The nanobody studied here covers a surface where beta strands run alongside a helix, mixing aromatic and aliphatic side chains with charged ones. That surface belongs to a SecDF P1 head subdomain domain-containing protein from Barnesiella.

Target sequence: MMNRFICIPLCLFLLSVCNPKKNERPNGWYYITDRVEDSISLEPIVTINDFEEIKLDSAENLKGKFIYQITGHVAADCVEKWADATEHSIGKRIGFVFQDEVICTPCINCRIETGSFAISAQDTDIKSIYWQIVRKIHSR

Starting nanobody: QVQLVESGGGLVQPGGRLRLSCAASGFTDRPDVMQWYRQSPGTERELVAAIFSPRDDTDYGDSVKGRFTISRDNAKTTVYLEMNSLKPEDTATYYCSALQGLREYWGRGTQVTVSS

Predicted structure:
């Protein structure tokens, strides 16, 4: 009897109502865990509101094709947090998430003390993401 | 200080042409995006055209695609909007806008009126 009291369906209904849509992931950088599927942390490292500056740049890939990339850095009050997060991620990946999509998952090779980041992907319209970041920051 | 100055607006008949210019100054680096917006009384601003650095890829609003062309000069300091086959619905104030970093800059606008 005691075990069935814990399993009252009424509590499950309340939990189900709380989950959808209200838990939309903030746009930003996340830790990548090595678990199967959707291996991104619950909490972001930084969000796009923590960015100080971004720039739309270009680079050549290994095949000599031009791709866009976003380069930038985090705000001064986030630089130490970014440095700590990148240090704890050495030999691992972090991920940039935008509108619930993982855009890129770079490998981290060192502690990044400047707050710098780069966002690039071969199959994503990076210039569109740049444009949307700026609009979301200034949207009313 | 950053400044965007539009010119080339005016009164034109339906089917006519205009070329708008936007002179940009005060940027320490090239803008990442230069764009044209327009607004008619009682409406929200709408995107007309955008040009993206460094490759000058372009994008257009659906209502102007095929009729309008955004471009910029070799020095990348002036942006143009070539407007062809103008319609009364194109009557609006046209604004130049630039994105650099996380900042959005606006000009004061130039009036385009398409009327008989």
């Amino acid at each position: 009897m005691m075990n069935r009291f814990i399993c009252i369906p009424l509590c499950l209904f309340l939990l189900s109502v709380c989950n959808p849509k209200k838990n939309e992931r903030p746009n930003g950088w996340y830790y990548i865990t090595d678990r199967v599927e959707d291996s991104i942390s619950l909490e972001p490292i930084v969000t796009i509101n923590d960015f100080e500056e971004i720039k739309l740049d270009s680079a050549e890939n290994l095949k000599g094709k031009f791709i866009y990339q976003i380069t930038g850095h985090v705000a001064a009050d986030c630089v130490e947090k970014w440095a700590d997060a990148t240090e704890h991620s050495i030999g691992k990946r972090i991920g940039f998430v935008f509108q619930d999509e993982v855009i890129c998952t770079p490998c981290i090779n060192c502690r990044i003390e400047t707050g710098s980041f780069a966002i690039s992907a071969q199959d994503t319209d990076i210039k569109s993401i740049y444009w949307q970041i700026v609009r979301k920051i200034h949207s009313r | 200080q950053v400044q965007l100055v539009e010119s080339g607006g005016g009164l034109v008949q339906p089917g006519g042409r205009l070329r708008l210019s936007c002179a940009a100054s005060g940027f320490t680096d090239r803008p990442d995006v230069m764009q044209w917006y327009r607004q008619s009384p009682g409406t929200e601003r709408e995107l007309v055209a955008a040009i993206f650095s460094p490759r000058d890829d372009t994008d257009y609003g659906d209502s102007v695609k095929g009729r309008f062309t955004i471009s910029r000069d070799n020095a990348k300091t002036t942006v143009y909007l070539e407007m062809n086959s103008l319609k009364p619905e194109d009557t609006a104030t046209y604004y130049c806008s630039a994105l650099q970093g996380l900042r959005e800059y606006w000009g004061r606008g130039t009036q385009v009126t398409v009327s008989s």

Numbering is sequential along each chain and follows no antibody scheme. Of the nanobody's binding loops, CDR1 starts against target Leu56 and Tyr130, CDR2 around target Tyr68, and CDR3 between the target's Glu52–Ile54 strand and the helix.

All structures are modelled, and all effects on binding are estimates that no experiment has tested. Each mutant is made from, and compared with, the baseline, meaning the best design so far.

## Mutant 1

Q: What is R30K/L102I predicted to do to binding?

A: Decline, and a large one. In the baseline, binder Arg30 sits near the like-charged target Lys55, while binder Leu102 rests against target Phe51–Ile54 and Ile137. Lysine keeps the charge, and isoleucine branches closer to the backbone, which may spoil the fit. The mutant cannot be placed reliably, so the cause stays open.

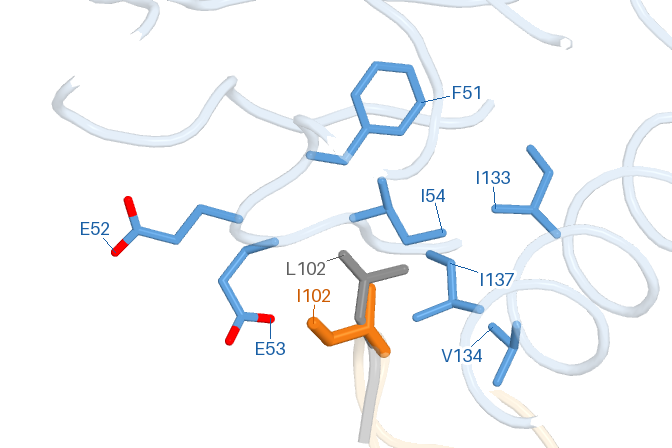
L102I beside target Phe51–Ile54 and Ile137, with the old side chain gray, the new one orange and target residues blue. In every panel, a dashed line is a polar contact in that particular model; a bond that most other predictions lack is treated as absent in the text.

## Mutant 2

Q: Predicted gain, loss or no change from D32E/R55G?

A: Gain. Binder Glu32 still touches target Leu56 and Tyr130, though without aspartate's hydrogen bonds. Glycine gives up most of arginine's contact with target Phe66 and Tyr68, but the backbone of binder Pro54 now hydrogen-bonds to that tyrosine. A more flexible CDR2 may settle better, although neither mutation is tested alone. Both enter the baseline.

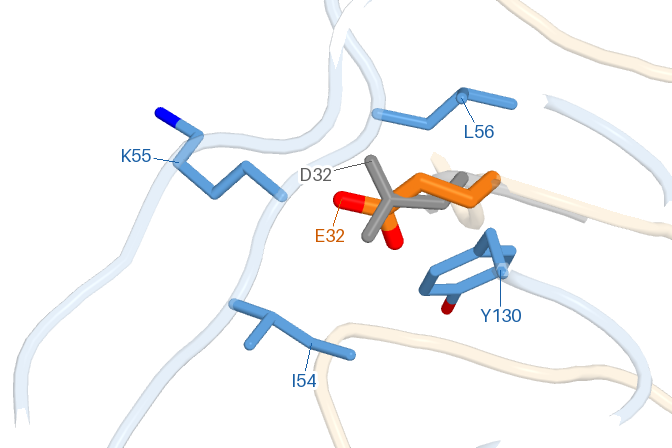
D32E beside target Lys55, Leu56 and Tyr130.

## Mutant 3

Q: Is E32D/G101N expected to bind more poorly than the baseline?

A: Yes, far more poorly. Binder Asp32 regains contact with target Lys55 and a hydrogen bond to target Tyr130. Binder Asn101 reaches target Glu53 but loses the backbone hydrogen bond that glycine makes to target Tyr130. These modest exchanges do not explain so large a drop.

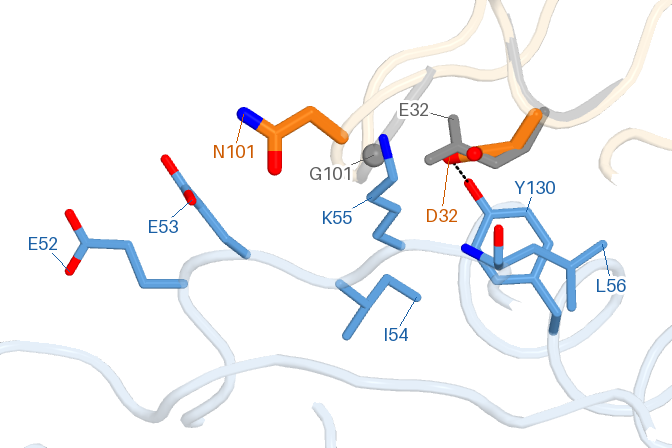
E32D and G101N with target Glu52–Leu56 and Tyr130.

## Mutant 4

Q: How would you summarise the modelled effect of L102Y/E104L?

A: Greatly reduced binding. Tyrosine may be too bulky for the place binder Leu102 occupies against the target strand. Leucine at 104 cannot keep the salt bridge from binder Glu104 to target Arg135. Either could matter, but the new contacts are too uncertain to read.

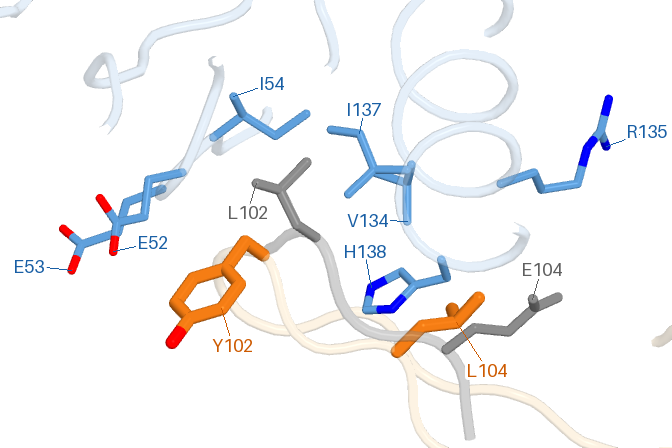
L102Y and E104L near target Glu52–Ile54, Arg135 and His138.

## Mutant 5

Q: What verdict describes predicted binding after L99F/R103S?

A: Decline, by a wide margin. Binder Phe99 keeps leucine's contacts with target Tyr130, Trp131 and Val134 and adds Arg135. Binder position 103 only grazes the helix, before and after. The contacts offer no clear cause, and they show that touching more of the target need not help.

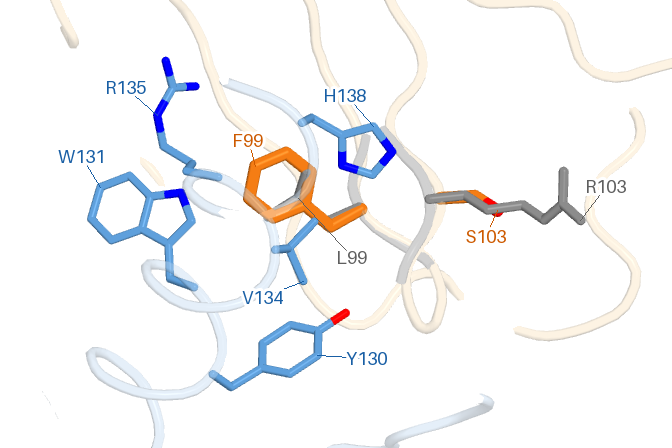
L99F and R103S along target Tyr130, Trp131, Val134, Arg135 and His138.

## Mutant 6

Q: Does M34T/G55R bring a computed gain, loss or no change?

A: Loss. Binder Arg55 lies against target Ser58 and Phe66, but the backbone hydrogen bond from binder Pro54 to target Tyr68 disappears. This fits the idea that arginine suits the loop poorly. Binder position 34 has no lasting target contact in either form, though threonine could affect the fold.

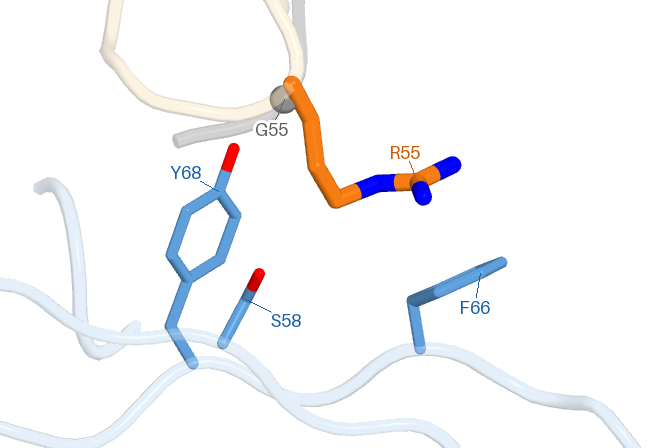
G55R beside target Ser58, Phe66 and Tyr68.

## Mutant 7

Q: Is Q35L/L102E a poorer predicted binder than the baseline?

A: Yes, much poorer. Leucine cannot make the hydrogen bond from binder Gln35 to target Trp131. Glutamate at 102 replaces a nonpolar side chain with a negative one near target Glu52 and Glu53. Repulsion is plausible, but no dependable bound structure emerges to support it.

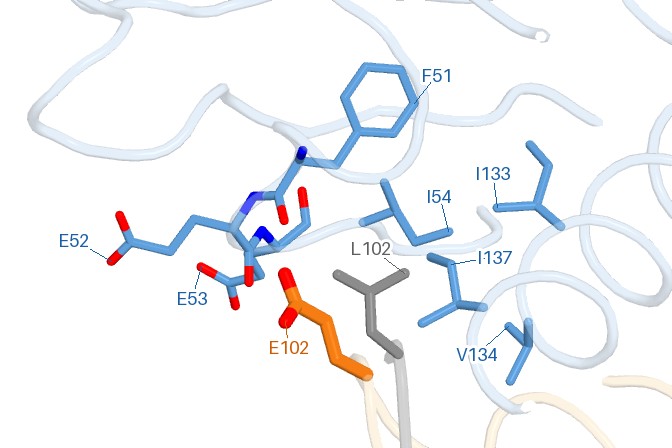
L102E, laid onto the earlier design's pose, near target Phe51–Ile54 and Ile137.

## Mutant 8

Q: In brief, what is the expected consequence of S53G/L99D?

A: Essentially unaltered binding. Binder Asp99 trades leucine's contacts with target Trp131 and Val134 for a salt bridge to target Arg135, which also gains a hydrogen bond from binder Gln35. Binder position 53 stays marginal, and neighbouring Pro54 loses its bond to target Tyr68. The polar gains may offset the losses. The baseline stays.

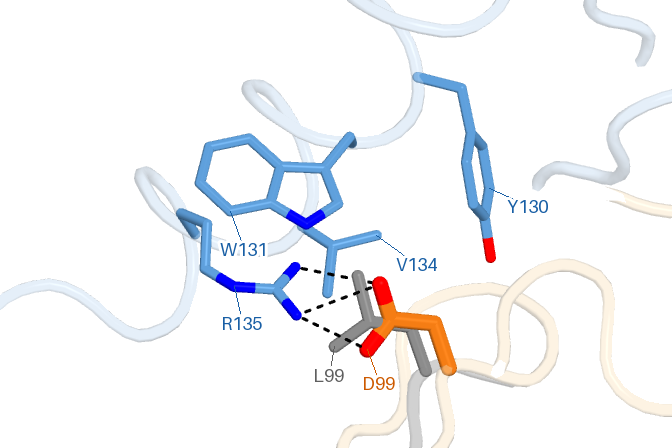
L99D among target Tyr130, Trp131, Val134 and Arg135.

## Mutant 9

Q: What is the predicted binding effect of G55I/G101N?

A: Improvement. Where glycine hardly reaches, binder Ile55 nestles against target Ser58, Phe66, Ile67 and Tyr68, a largely nonpolar patch. Binder Asn101 touches target Glu53 and hydrogen-bonds to the target Ile54 backbone while keeping the bond to Tyr130. Binder Pro54 and Asp57 lose hydrogen bonds to target Tyr68. Since G101N fares badly alongside E32D, isoleucine is the likelier contributor, but it is not isolated. Both mutations are carried forward.

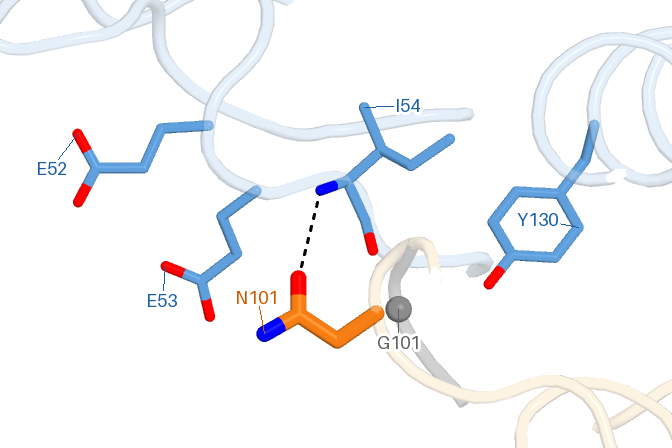
G101N beside target Glu52–Ile54 and Tyr130.

## Mutant 10

Q: Gain, loss or no change in modelled binding from Q35Y/D56G?

A: A heavy loss, with no trustworthy placement on the target. Tyrosine may crowd the spot where binder Gln35 bonds to target Trp131. Binder Asp56 only brushes target Tyr68, but glycine there could loosen CDR2.

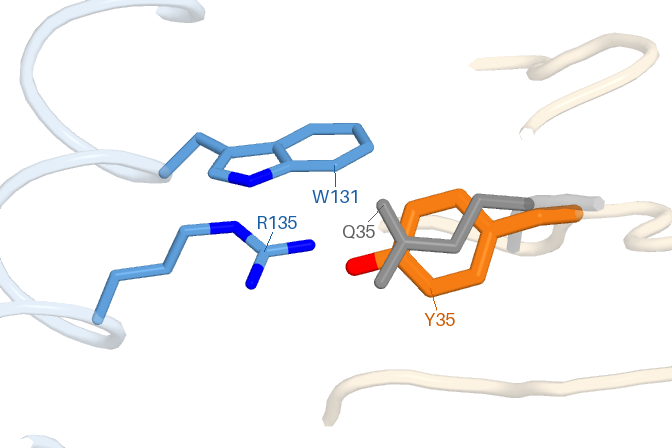
Q35Y beside target Trp131 and Arg135.

## Mutant 11

Q: Is Q35N/L102A predicted to bind less well than the baseline?

A: Yes, far less well. Both side chains get shorter. Binder Asn35 loses the hydrogen bond to target Trp131, and binder Ala102 merely skims the surface, giving up leucine's hold on target Phe51–Ile54. Binder Asn101 also loses its strand contacts. Reach appears to matter at one or both positions.

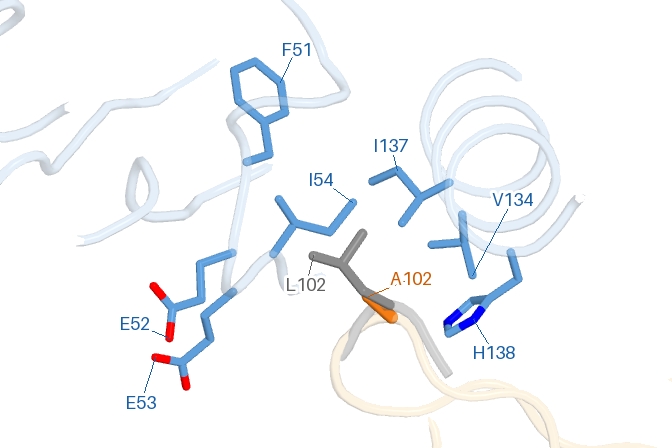
L102A near target Phe51–Ile54, Val134, Ile137 and His138.

## Mutant 12

Q: What sums up the computed effect of F52I/P54V?

A: Sharply reduced binding. In the baseline, binder Phe52 spans target Leu56, Tyr68, Lys127 and Trp131, while binder Pro54 meets target Asp57, Ser58 and Tyr68. Losing the broad aromatic ring, proline's rigidity or both may unsettle CDR2, though the mutant's binding position is unresolved.

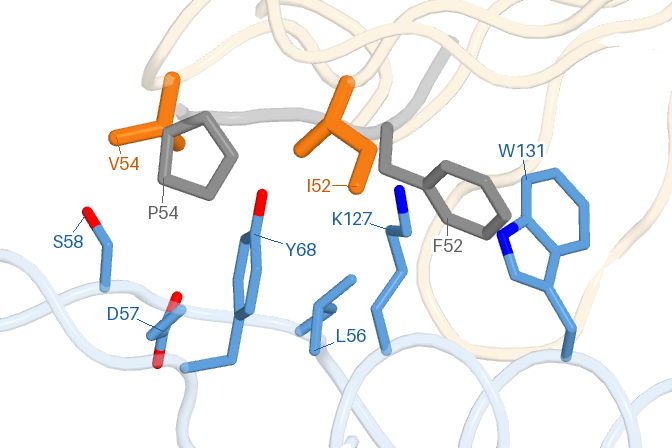
F52I and P54V with target Leu56–Ser58, Tyr68, Lys127 and Trp131.

## Mutant 13

Q: Which word fits the expected binding change from E32D/S53A?

A: Improvement. Binder Asp32 keeps glutamate's contacts and adds a hydrogen bond to the backbone of target Leu56, perhaps because the shorter side chain positions its carboxylate better. Binder Ala53, like serine, scarcely meets the target. E32D is also part of the large decline in mutant 3, so its surroundings or its partner mutation evidently matter. Both mutations join the baseline.

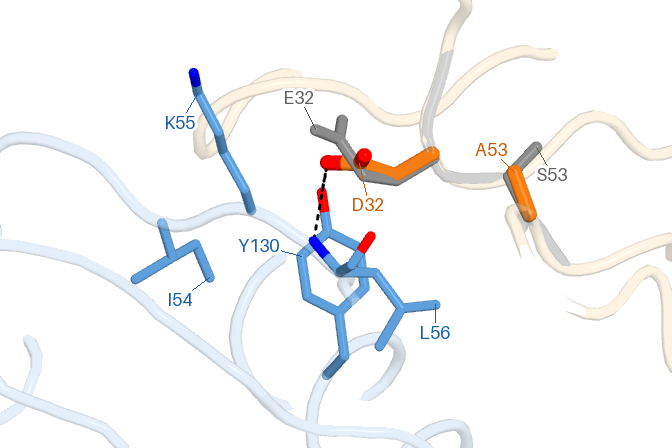
E32D and S53A with target Ile54–Leu56 and Tyr130.

## Mutant 14

Q: Is a gain, a loss or no change predicted for F52T/D56Q?

A: A large loss. Binder Thr52 hydrogen-bonds to target Tyr68 but no longer reaches target Trp131, and binder Gln56 makes no stable contact. Binder Asp57 and Leu99 lose contacts too. A new salt bridge from binder Asp32 to target Lys55 apparently cannot compensate.

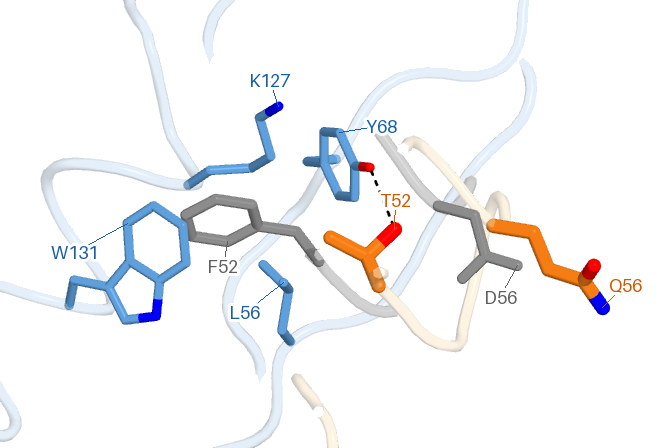
F52T and D56Q near target Leu56, Tyr68, Lys127 and Trp131.

## Mutant 15

Q: Is D32N/L102P modelled as a poorer binder than the baseline?

A: Yes, a far poorer one. Binder Asn32 preserves the hydrogen bonds but loses the charge and the contact with target Lys55. Binder Pro102 makes a backbone hydrogen bond to target His138 yet leaves target Phe51–Ile54. Hydrogen bonds alone seem insufficient here.

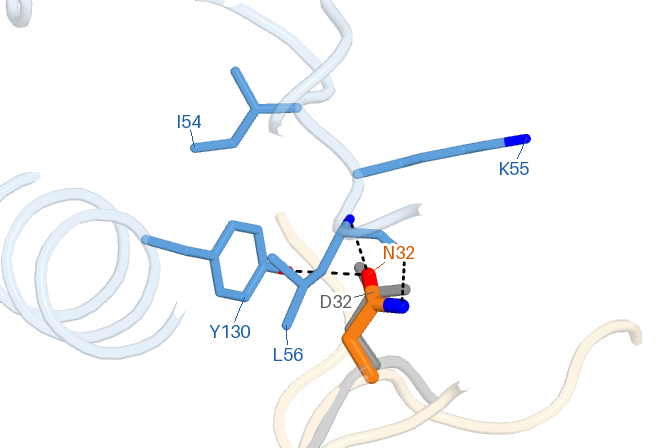
D32N beside target Lys55, Leu56 and Tyr130.

## Mutant 16

Q: In short, what is predicted for Q35I/L102V?

A: Reduced binding. Binder Ile35 swaps the hydrogen bond to target Trp131 for nonpolar contact, joined by binder Leu47 and Ala50. Binder Val102 touches target Ile54 and Ile137 but misses Phe51–Glu53. The remaining hydrophobic contact may explain why this decline is milder than others involving these positions.

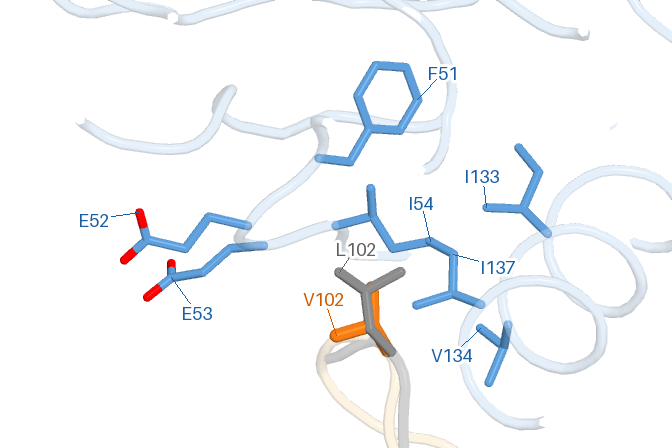
L102V among target Phe51–Ile54 and Ile137.

## Mutant 17

Q: What verdict captures the computed binding effect of F52M/L99F?

A: Decline, a steep one. Flexible methionine replaces the ring with which binder Phe52 bridges strands and helix, and phenylalanine adds bulk where binder Leu99 meets target Trp131 and Val134. With no convincing model of the complex, neither can be singled out.

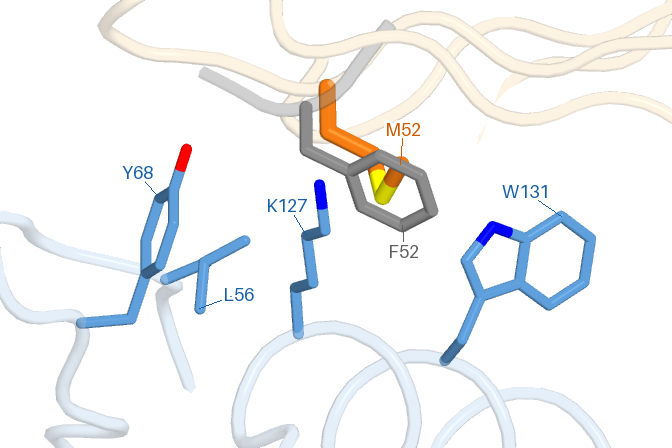
F52M beside target Leu56, Tyr68, Lys127 and Trp131.

## Mutant 18

Q: Expected gain, loss or no change from F52S/L102Q?

A: A large loss. Binder Ser52 loses target Leu56 and Trp131, and although other binder residues close in on that tryptophan, binder Gln35 no longer bonds to it. Binder Gln102 hydrogen-bonds to the backbone of target Glu52 and Glu53 but loses Phe51. Polar contacts seem a poor substitute for the hydrophobic ones.

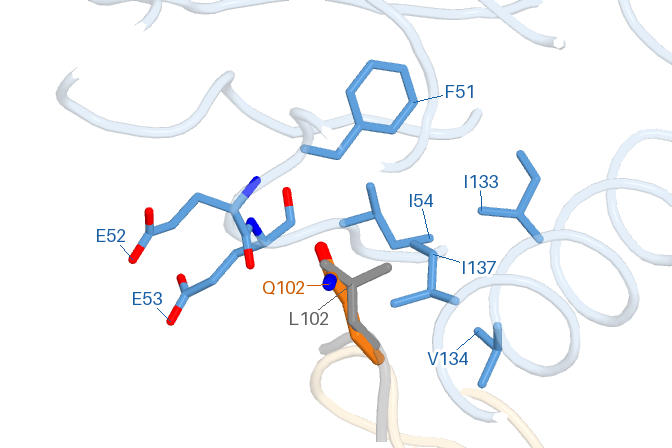
L102Q near target Phe51–Ile54 and Ile137.

## What this target wants

The best design overall is mutant 13: QVQLVESGGGLVQPGGRLRLSCAASGFTDRPDVMQWYRQSPGTERELVAAIFAPIDDTDYGDSVKGRFTISRDNAKTTVYLEMNSLKPEDTATYYCSALQNLREYWGRGTQVTVSS

It differs from the start by S53A/R55I/G101N, with position 32 back to aspartate. It is predicted to bind far better than the start, and its interface is modelled with confidence.

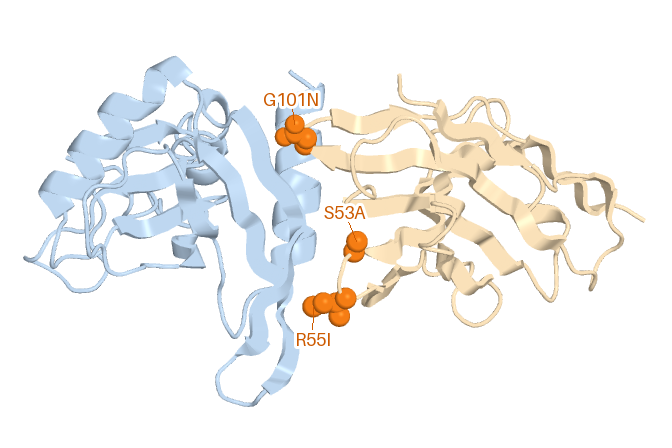
The whole final complex, with the target pale blue, the binder pale orange and the side chains changed by S53A/R55I/G101N as orange spheres.

Because mutations always come in pairs, preferences at single positions are inferences. The predictions favor three hydrophobic anchors on the binder: aromatic Phe52 spanning target Leu56, Tyr68, Lys127 and Trp131; Ile55 on the patch around target Phe66; and Leu102 against target Phe51–Ile54.

Around these they favor polar groups with the proper reach. Binder Asp32 bonds to target Leu56 and Tyr130, binder Gln35 to target Trp131, and binder Tyr37 and Glu104 to target Arg135. Binder Pro54 and Asp57 stay against target Tyr68. The value of Asp32 and Asn101 in the binder appears to depend on context, and position 99 accepts leucine or, alongside S53G, aspartate.

The predictions argue against arginine at binder position 55, phenylalanine at 99, and replacing Gln35, Phe52 or Leu102. Every mutant that alters one of those last three is predicted to bind worse, even when the substitute is a close chemical relative.